# Fitting a two-helix minibinder to a flavin-dependent oxidoreductase

A lone histidine sat in a loop at the edge of the binding site, next to a helical surface of alanines, threonines and leucines edged with arginines. The site belonged to an LLM class flavin-dependent oxidoreductase from a Chloroflexota bacterium, and the sequence used may be a single domain of it. The binder was a 66-residue minibinder. All structures and binding changes here were predicted by a computational model, and none was observed experimentally.

Target sequence: MTVAIGVRLPTGLDTGELLAEASALEAAGAELLWADESELDPITLLAAVAARTHTSGLGLQAPVEGRDRELATLRVLCRGRLRTGLPEGWVEGEIPDGRAAWRELKAGHEAAGTTGLLLAYDPRLLDLLRNPDQEDDRSQDLQLAQG

Starting design: GDSDSMEEFLIDLIKVLKAILKSLIEEFKKEEDPEKKAEIIEEIEEVAEVIEEAFEELMKERKENG

Here is the predicted structure of the unmutated complex.
Amino acid sequence: MTVAIGVRLPTGLDTGELLAEASALEAAGAELLWADESELDPITLLAAVAARTHTSGLGLQAPVEGRDRELATLRVLCRGRLRTGLPEGWVEGEIPDGRAAWRELKAGHEAAGTTGLLLAYDPRLLDLLRNPDQEDDRSQDLQLAQG
Amino acid sequence: GDSDSMEEFLIDLIKVLKAILKSLIEEFKKEEDPEKKAEIIEEIEEVAEVIEEAFEELMKERKENG
């Protein structure tokens, strides 16, 4: 009954920081980690993410023509976690400002029957995933939202 | 062109995984808690397995190319 949370992996981090973030998001309960295009090839990125994660689905956008062999290798390395395209019942979204809005967003999607929500990366996501029931500290939330 | 792009993919993957492995080894050296050290070893083993698999695929690719 709970809506699953997926996260588009950040861009602009070095590879080690990115993979550490991916591992932390998984540990916090993210059920899908999504590789957008970046300086690193998303197939290569997900293969590396697969090595540092254990349970999250690993997703990338729309089939890449001419790369069937690379995708087949990635599928083996992901051990059944690869998702080529957004899974059925999943929608994209953005993190709202504040914990109360976060809880309302999730409740709305649960009521609508949404299976999962793929969110743009935001540094606040780890805190929101780890502490879903904590009361808001608005000064901390404003600081996190700005950066 | 698939064989050229597959070789480049495997080379890049091996480079990334080697950097990850070095980082995990540094974490292992710094960690003092035996249970956390064991967890890092498991991650090292998983990364090493992926490197081995990628390397075997690269060797197959190079034999087919010539």

In the starting model, binder helix 1 laid M6, F9, L13, L17 and I20 against the target. Binder helix 2 added V50 and the glutamates E43, E46, E53 and E61. Each variant was made from, and compared with, the best design up to that point, called the working design. All changes were to the binder.

## 1. E53A

With E53A in place, predicted binding fell. Binder E53, on helix 2, had rested against target L77, which alanine could hardly reach. Glutamate has a short hydrocarbon stretch beneath its charge, and that stretch probably helped cover the leucine. The change was dropped.

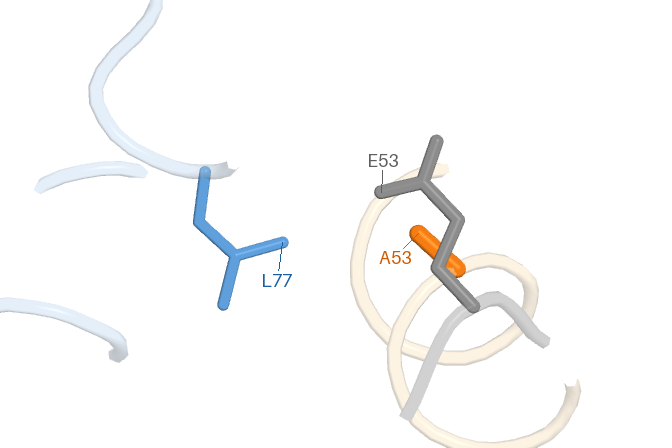
E53A beside target L77, with the old side chain in gray, the new one in orange and the target in blue. Dashes in these pictures mark polar contacts in a single prediction; some don't hold up in repeat predictions, and the text doesn't count them.

## 2. L17I and E61D

Carrying L17I and E61D, the binder was predicted to bind less readily. Binder L17, on helix 1, had sat against target A48, and E61, on helix 2, had formed a salt bridge with target R69. The variant could not be placed reliably on the target, so its contacts were unknown. Isoleucine branches closer to the backbone than leucine, and aspartate is shorter than glutamate, so either could have spoiled the fit. Neither was kept.

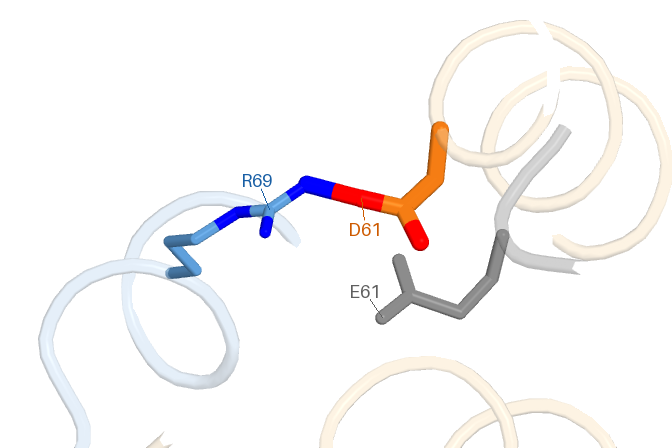
E61D shown with target R69.

## 3. L13A and E61I

Against the working design, the variant with L13A and E61I was predicted to be a much weaker binder. Binder L13 had covered target T44 and A47 from the middle of helix 1. Alanine removed most of that side chain, while isoleucine at 61 removed the charge that had paired with target R69. The model found no dependable arrangement of the complex, and the two effects could not be separated. Both changes were discarded.

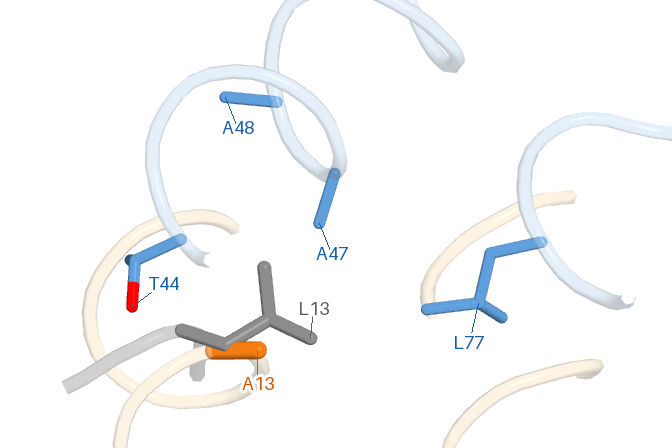
L13A shown with target T44, A47, A48 and L77.

## 4. D2S

Given D2S, the binder was expected to bind about as well as before. Binder D2, at the start of helix 1, had only grazed target G66, and serine made no lasting contact. This tip of the helix seemed to contribute little, and the working design stayed as it was.

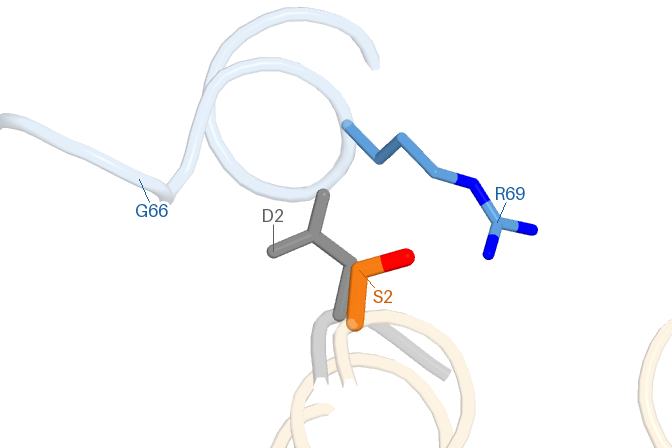
D2S shown with target G66 and R69.

## 5. F9H

The F9H variant was predicted to associate far less readily than the working design. Binder F9, on helix 1, had nestled among target I43, T44, E70 and T73, spanning two helical stretches of the target. With histidine there, the position of the binder became uncertain. Histidine is also a ring, but it is smaller and more polar, and it probably made a poor substitute against these methyl and methylene groups. F9 was retained.

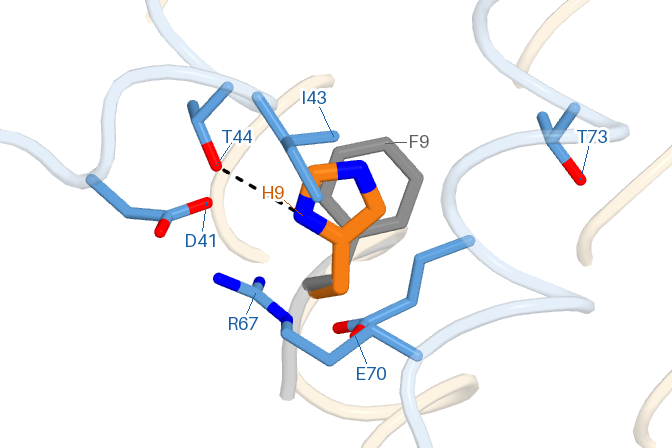
F9H among target residues including I43, T44, E70 and T73.

## 6. M6Q

With M6Q in place, computed binding stayed about level. Binder M6, on helix 1, had lain across target R69, E70 and T73, with a backbone hydrogen bond involving E70. Glutamine still leaned on R69 and formed hydrogen bonds to T73 and the backbone of E70. It is similar in length to methionine, and its polar contacts apparently made up for the lost packing. With no gain, the change was not adopted.

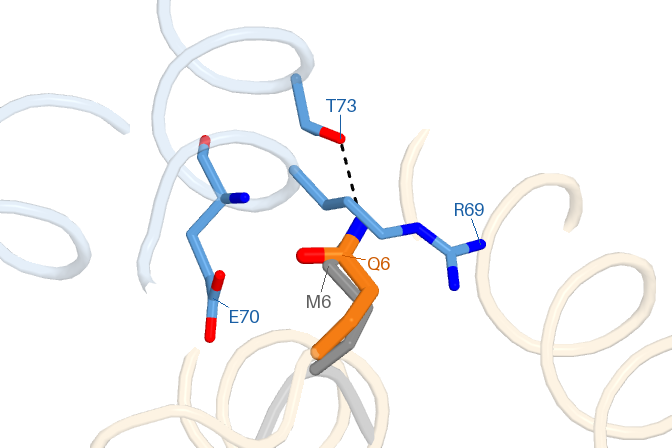
M6Q shown with target R69, E70 and T73.

## 7. D2S and E43I

With D2S and E43I together, the binder was predicted to engage the target less readily. Binder E43, on helix 2, had formed a salt bridge with target R52, which isoleucine cannot do. No trustworthy model of the complex emerged. Because D2S alone had made little difference, the loss of charge at 43 was the likelier cause, although E43I was not tested by itself. The pair was set aside.

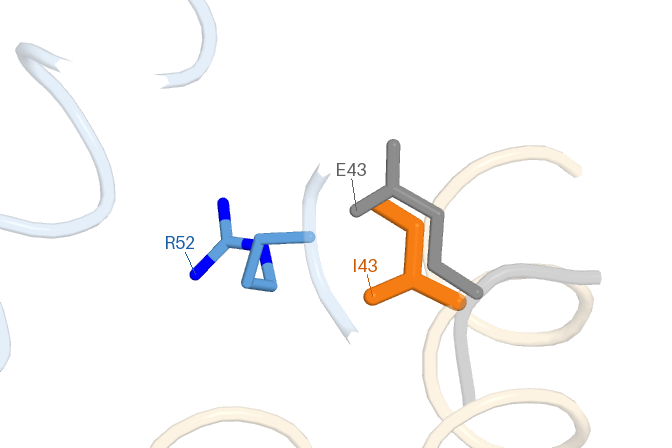
E43I shown with target R52.

## 8. M6G

Relative to the working design, M6G was predicted to be by far the weaker binder. Glycine left no side chain to meet target R69, E70 and T73, and the binder no longer had a well-defined placement. Glycine also tends to loosen a helix. Taken with M6Q, this suggested that position 6 needed a long, helix-friendly side chain, whether oily or polar. M6 stayed.

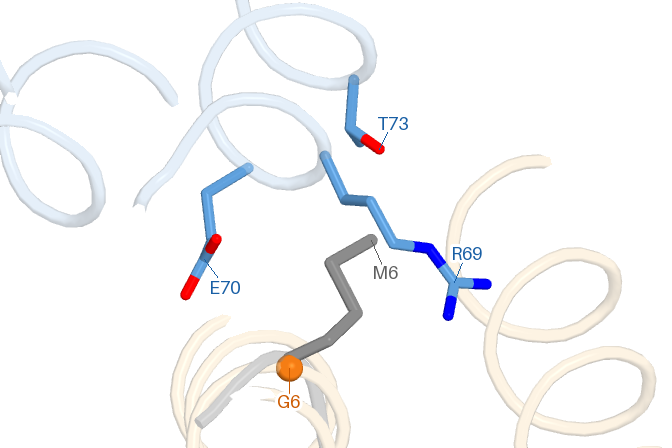
M6G shown with target R69, E70 and T73.

## 9. E57F

Given E57F, the binder was expected to bind much better. Binder E57, on helix 2, had made no consistent contact, whereas phenylalanine settled onto target T73 and V76. The ring probably covered a nonpolar patch that a charged side chain had left unused. Elsewhere, binder L13 gained contact with target A48, and binder V50 lost contact with target L77. This variant became the working design.

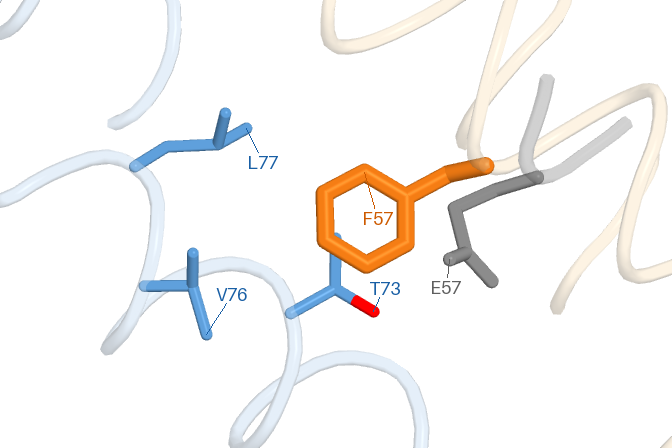
E57F shown with target T73, V76 and L77.

## 10. E46Q

The E46Q variant was predicted to associate more readily than the working design. Binder E46, on helix 2, had touched and hydrogen-bonded to target H54, the histidine at the edge of the site. Glutamine kept that hydrogen bond, added others to the backbone of target A50, A51 and T53, and rested on A51.

Where a helix gives way to a loop, as the target's does here, backbone carbonyls are often left without partners. A glutamine amide can donate hydrogen bonds to them and a charged glutamate cannot, which plausibly explained the gain. E46Q joined E57F in the working design.

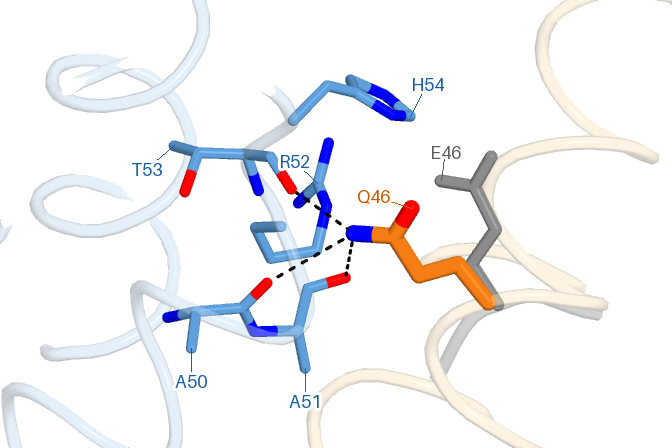
E46Q beside the target stretch from A50 to H54.

## 11. L17F and V50Q

With L17F and V50Q in place, predicted binding fell. Binder residue 17 moved off target A48 and onto A47, A51 and L77, while binder I20 took up contact with A48. Glutamine at 50, on helix 2, touched target A51 as valine had.

Near the start of helix 1, binder S5 lost its hydrogen bond to target E70, M6 left target T73, and F9 left target T44. The helix appeared to have shifted, but this variant alone could not show which change was responsible. Both were dropped.

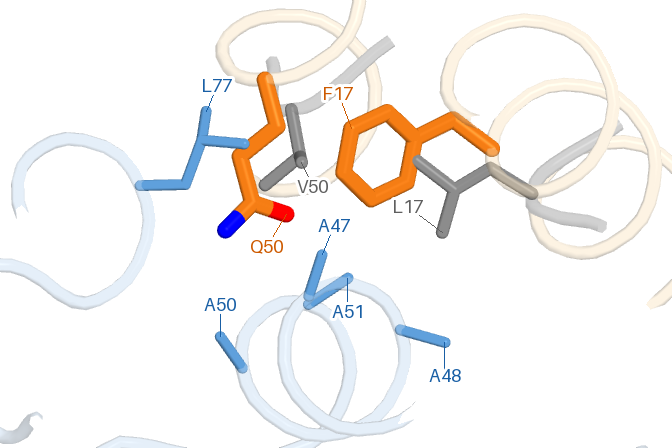
V50Q and L17F shown with target A47, A48, A50, A51 and L77.

## 12. E43D and F57E

Carrying E43D and F57E, the binder was predicted to bind far less readily. In the working design, binder E43 had a salt bridge to target R52 and a hydrogen bond to target H54. Aspartate only brushed these residues and A51.

Glutamate at 57 gave up the packing on target T73 and V76. Binder L13 also lost target A48 and binder V50 regained target L77, reversing the shifts seen with E57F. That pointed toward the missing ring, though E43D could have contributed. Neither change was kept.

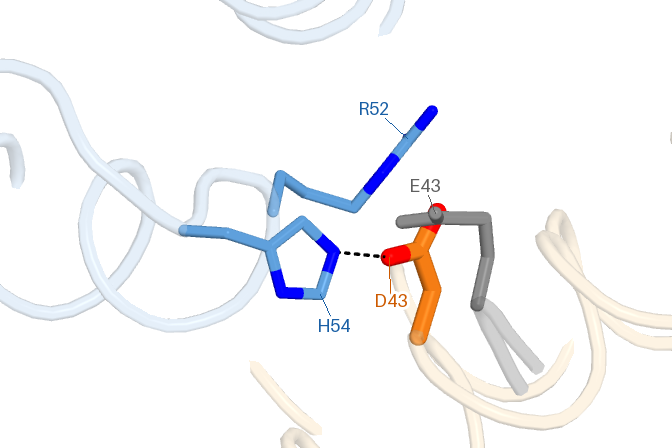
E43D shown with target R52 and H54.

## 13. L17F

Compared with the working design, L17F alone was predicted to be a much weaker binder. The ring again traded target A48 for A47, A51 and L77. Binder I20 picked up A48, and binder E49 formed a salt bridge with target R79. However, binder S5 lost its hydrogen bond to target E70, M6 lost target T73, and L13 lost A48.

Phenylalanine was probably too bulky here and displaced helix 1. It sufficed to cause a predicted loss without V50Q, although the contacts did not explain why the pair had fared less badly. L17 was retained.

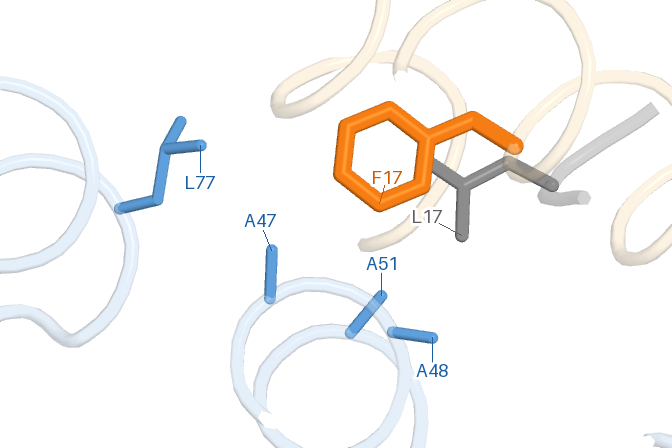
L17F shown with target A47, A48, A51 and L77.

## 14. E49D

Given E49D, the binder was expected to bind much as before. Neither glutamate nor aspartate at this helix 2 position held a contact with the target, so shortening the side chain had little to disturb. The working design was unchanged.

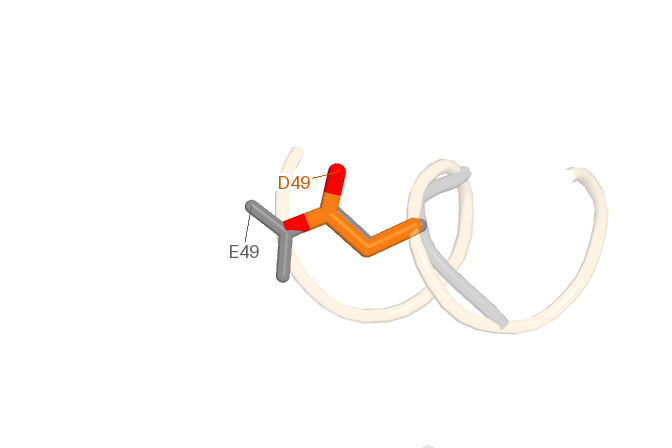
E49D, with no target residue near enough to be drawn.

## 15. E43D

The E43D variant was predicted to associate about as readily as the working design. Aspartate lost the hydrogen bond to target H54 but kept the salt bridge to target R52 and lay against that arginine. Charge therefore seemed to matter more than length at 43. The result also implicated F57E as the main cause of the large predicted loss in variant 12. E43D offered no advantage and was not adopted.

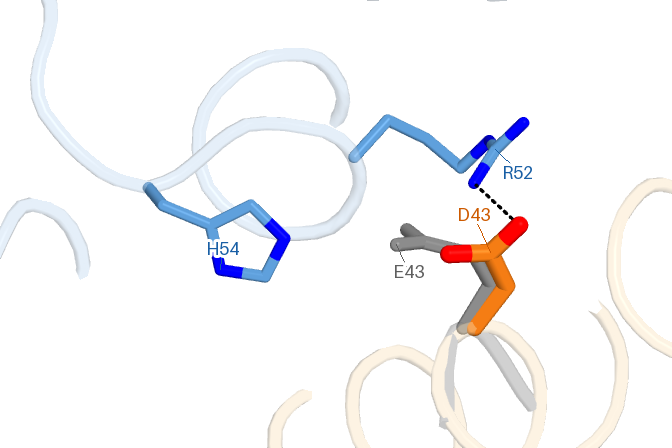
E43D shown with target R52 and H54.

## 16. E8K and I40L

With E8K and I40L in place, predicted binding rose. Neither position 8, on helix 1, nor position 40, on helix 2, had a persistent target contact before or after, so the contacts did not explain the gain. Lysine reduced the binder's net negative charge, and leucine generally suits a helix better than isoleucine, but these were only possible reasons. Neither change was tested alone, and both entered the working design.

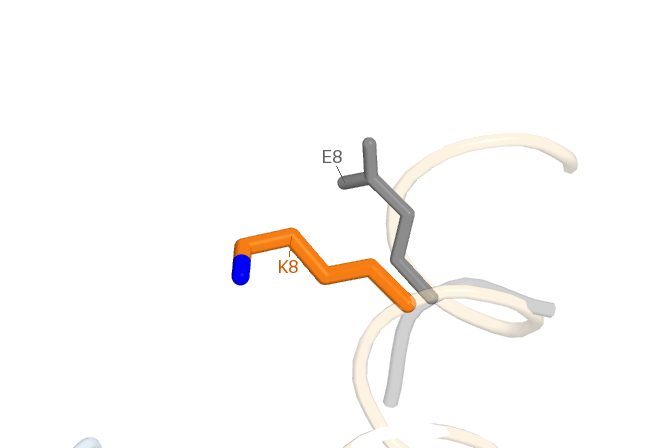
E8K, with no target residue near enough to be drawn.

## 17. V50Q

Carrying V50Q, the binder was predicted to bind less readily. Binder V50 had rested on target A51. Glutamine kept that contact, reached target L77 and formed a hydrogen bond to the backbone of target A47. Despite the added contacts, a larger polar group may have cost more to bury on this nonpolar surface than its hydrogen bond repaid. V50 was retained.

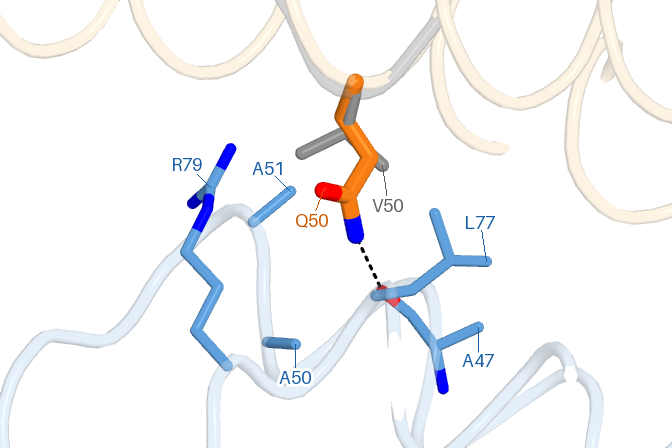
V50Q shown with target A47, A50, A51, L77 and R79.

## The final design

The best design overall was variant 16, which carried E8K, I40L, E46Q and E57F. It was predicted to bind far better than the starting design, and its interface was modelled with confidence.

Final sequence: GDSDSMEKFLIDLIKVLKAILKSLIEEFKKEEDPEKKAELIEEIEQVAEVIEEAFEFLMKERKENG

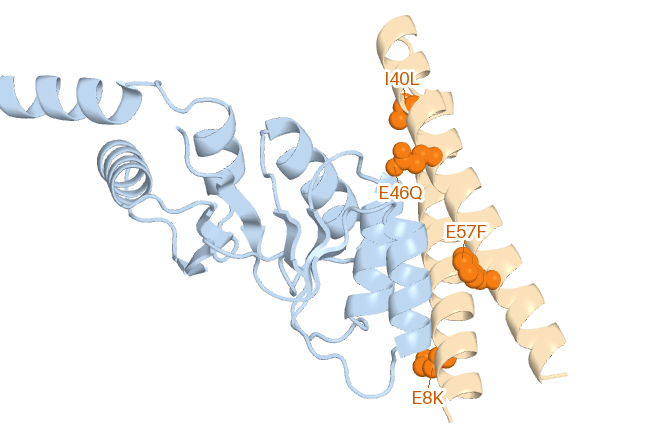
The whole final complex, with the target in pale blue, the binder in pale orange and the side chains that differ from the start as orange spheres.

## What this target wants from a binder

The predictions favored a nonpolar core with closely matched side-chain sizes. On binder helix 1, F9 filled the space among target I43, T44, A47, E70 and T73, while L13 and L17 covered the alanine surface at target A47 and A48. Position 6 needed a long side chain, and methionine and glutamine served about equally. On helix 2, the predictions favored phenylalanine at 57 over target T73 and V76, a compact valine at 50 against target A51, and enough length at 53 to reach target L77.

Around that core, they favored polar groups matched to their partners. Glutamine at 46 met the target backbone beside H54, and either acidic residue at 43 paired with target R52. Binder E61 paired with target R69, though its role was never isolated, and neither was that of L13. K8 and L40 were favored as a pair, for reasons that remained unclear.

The predictions argued against glycine at 6, histidine at 9, phenylalanine at 17, glutamine at 50, alanine at 53 and glutamate at 57. Additional contacts were no guarantee of better predicted binding, which seemed to depend more on whether a side chain suited the surface beneath it and left the rest of the binder well seated.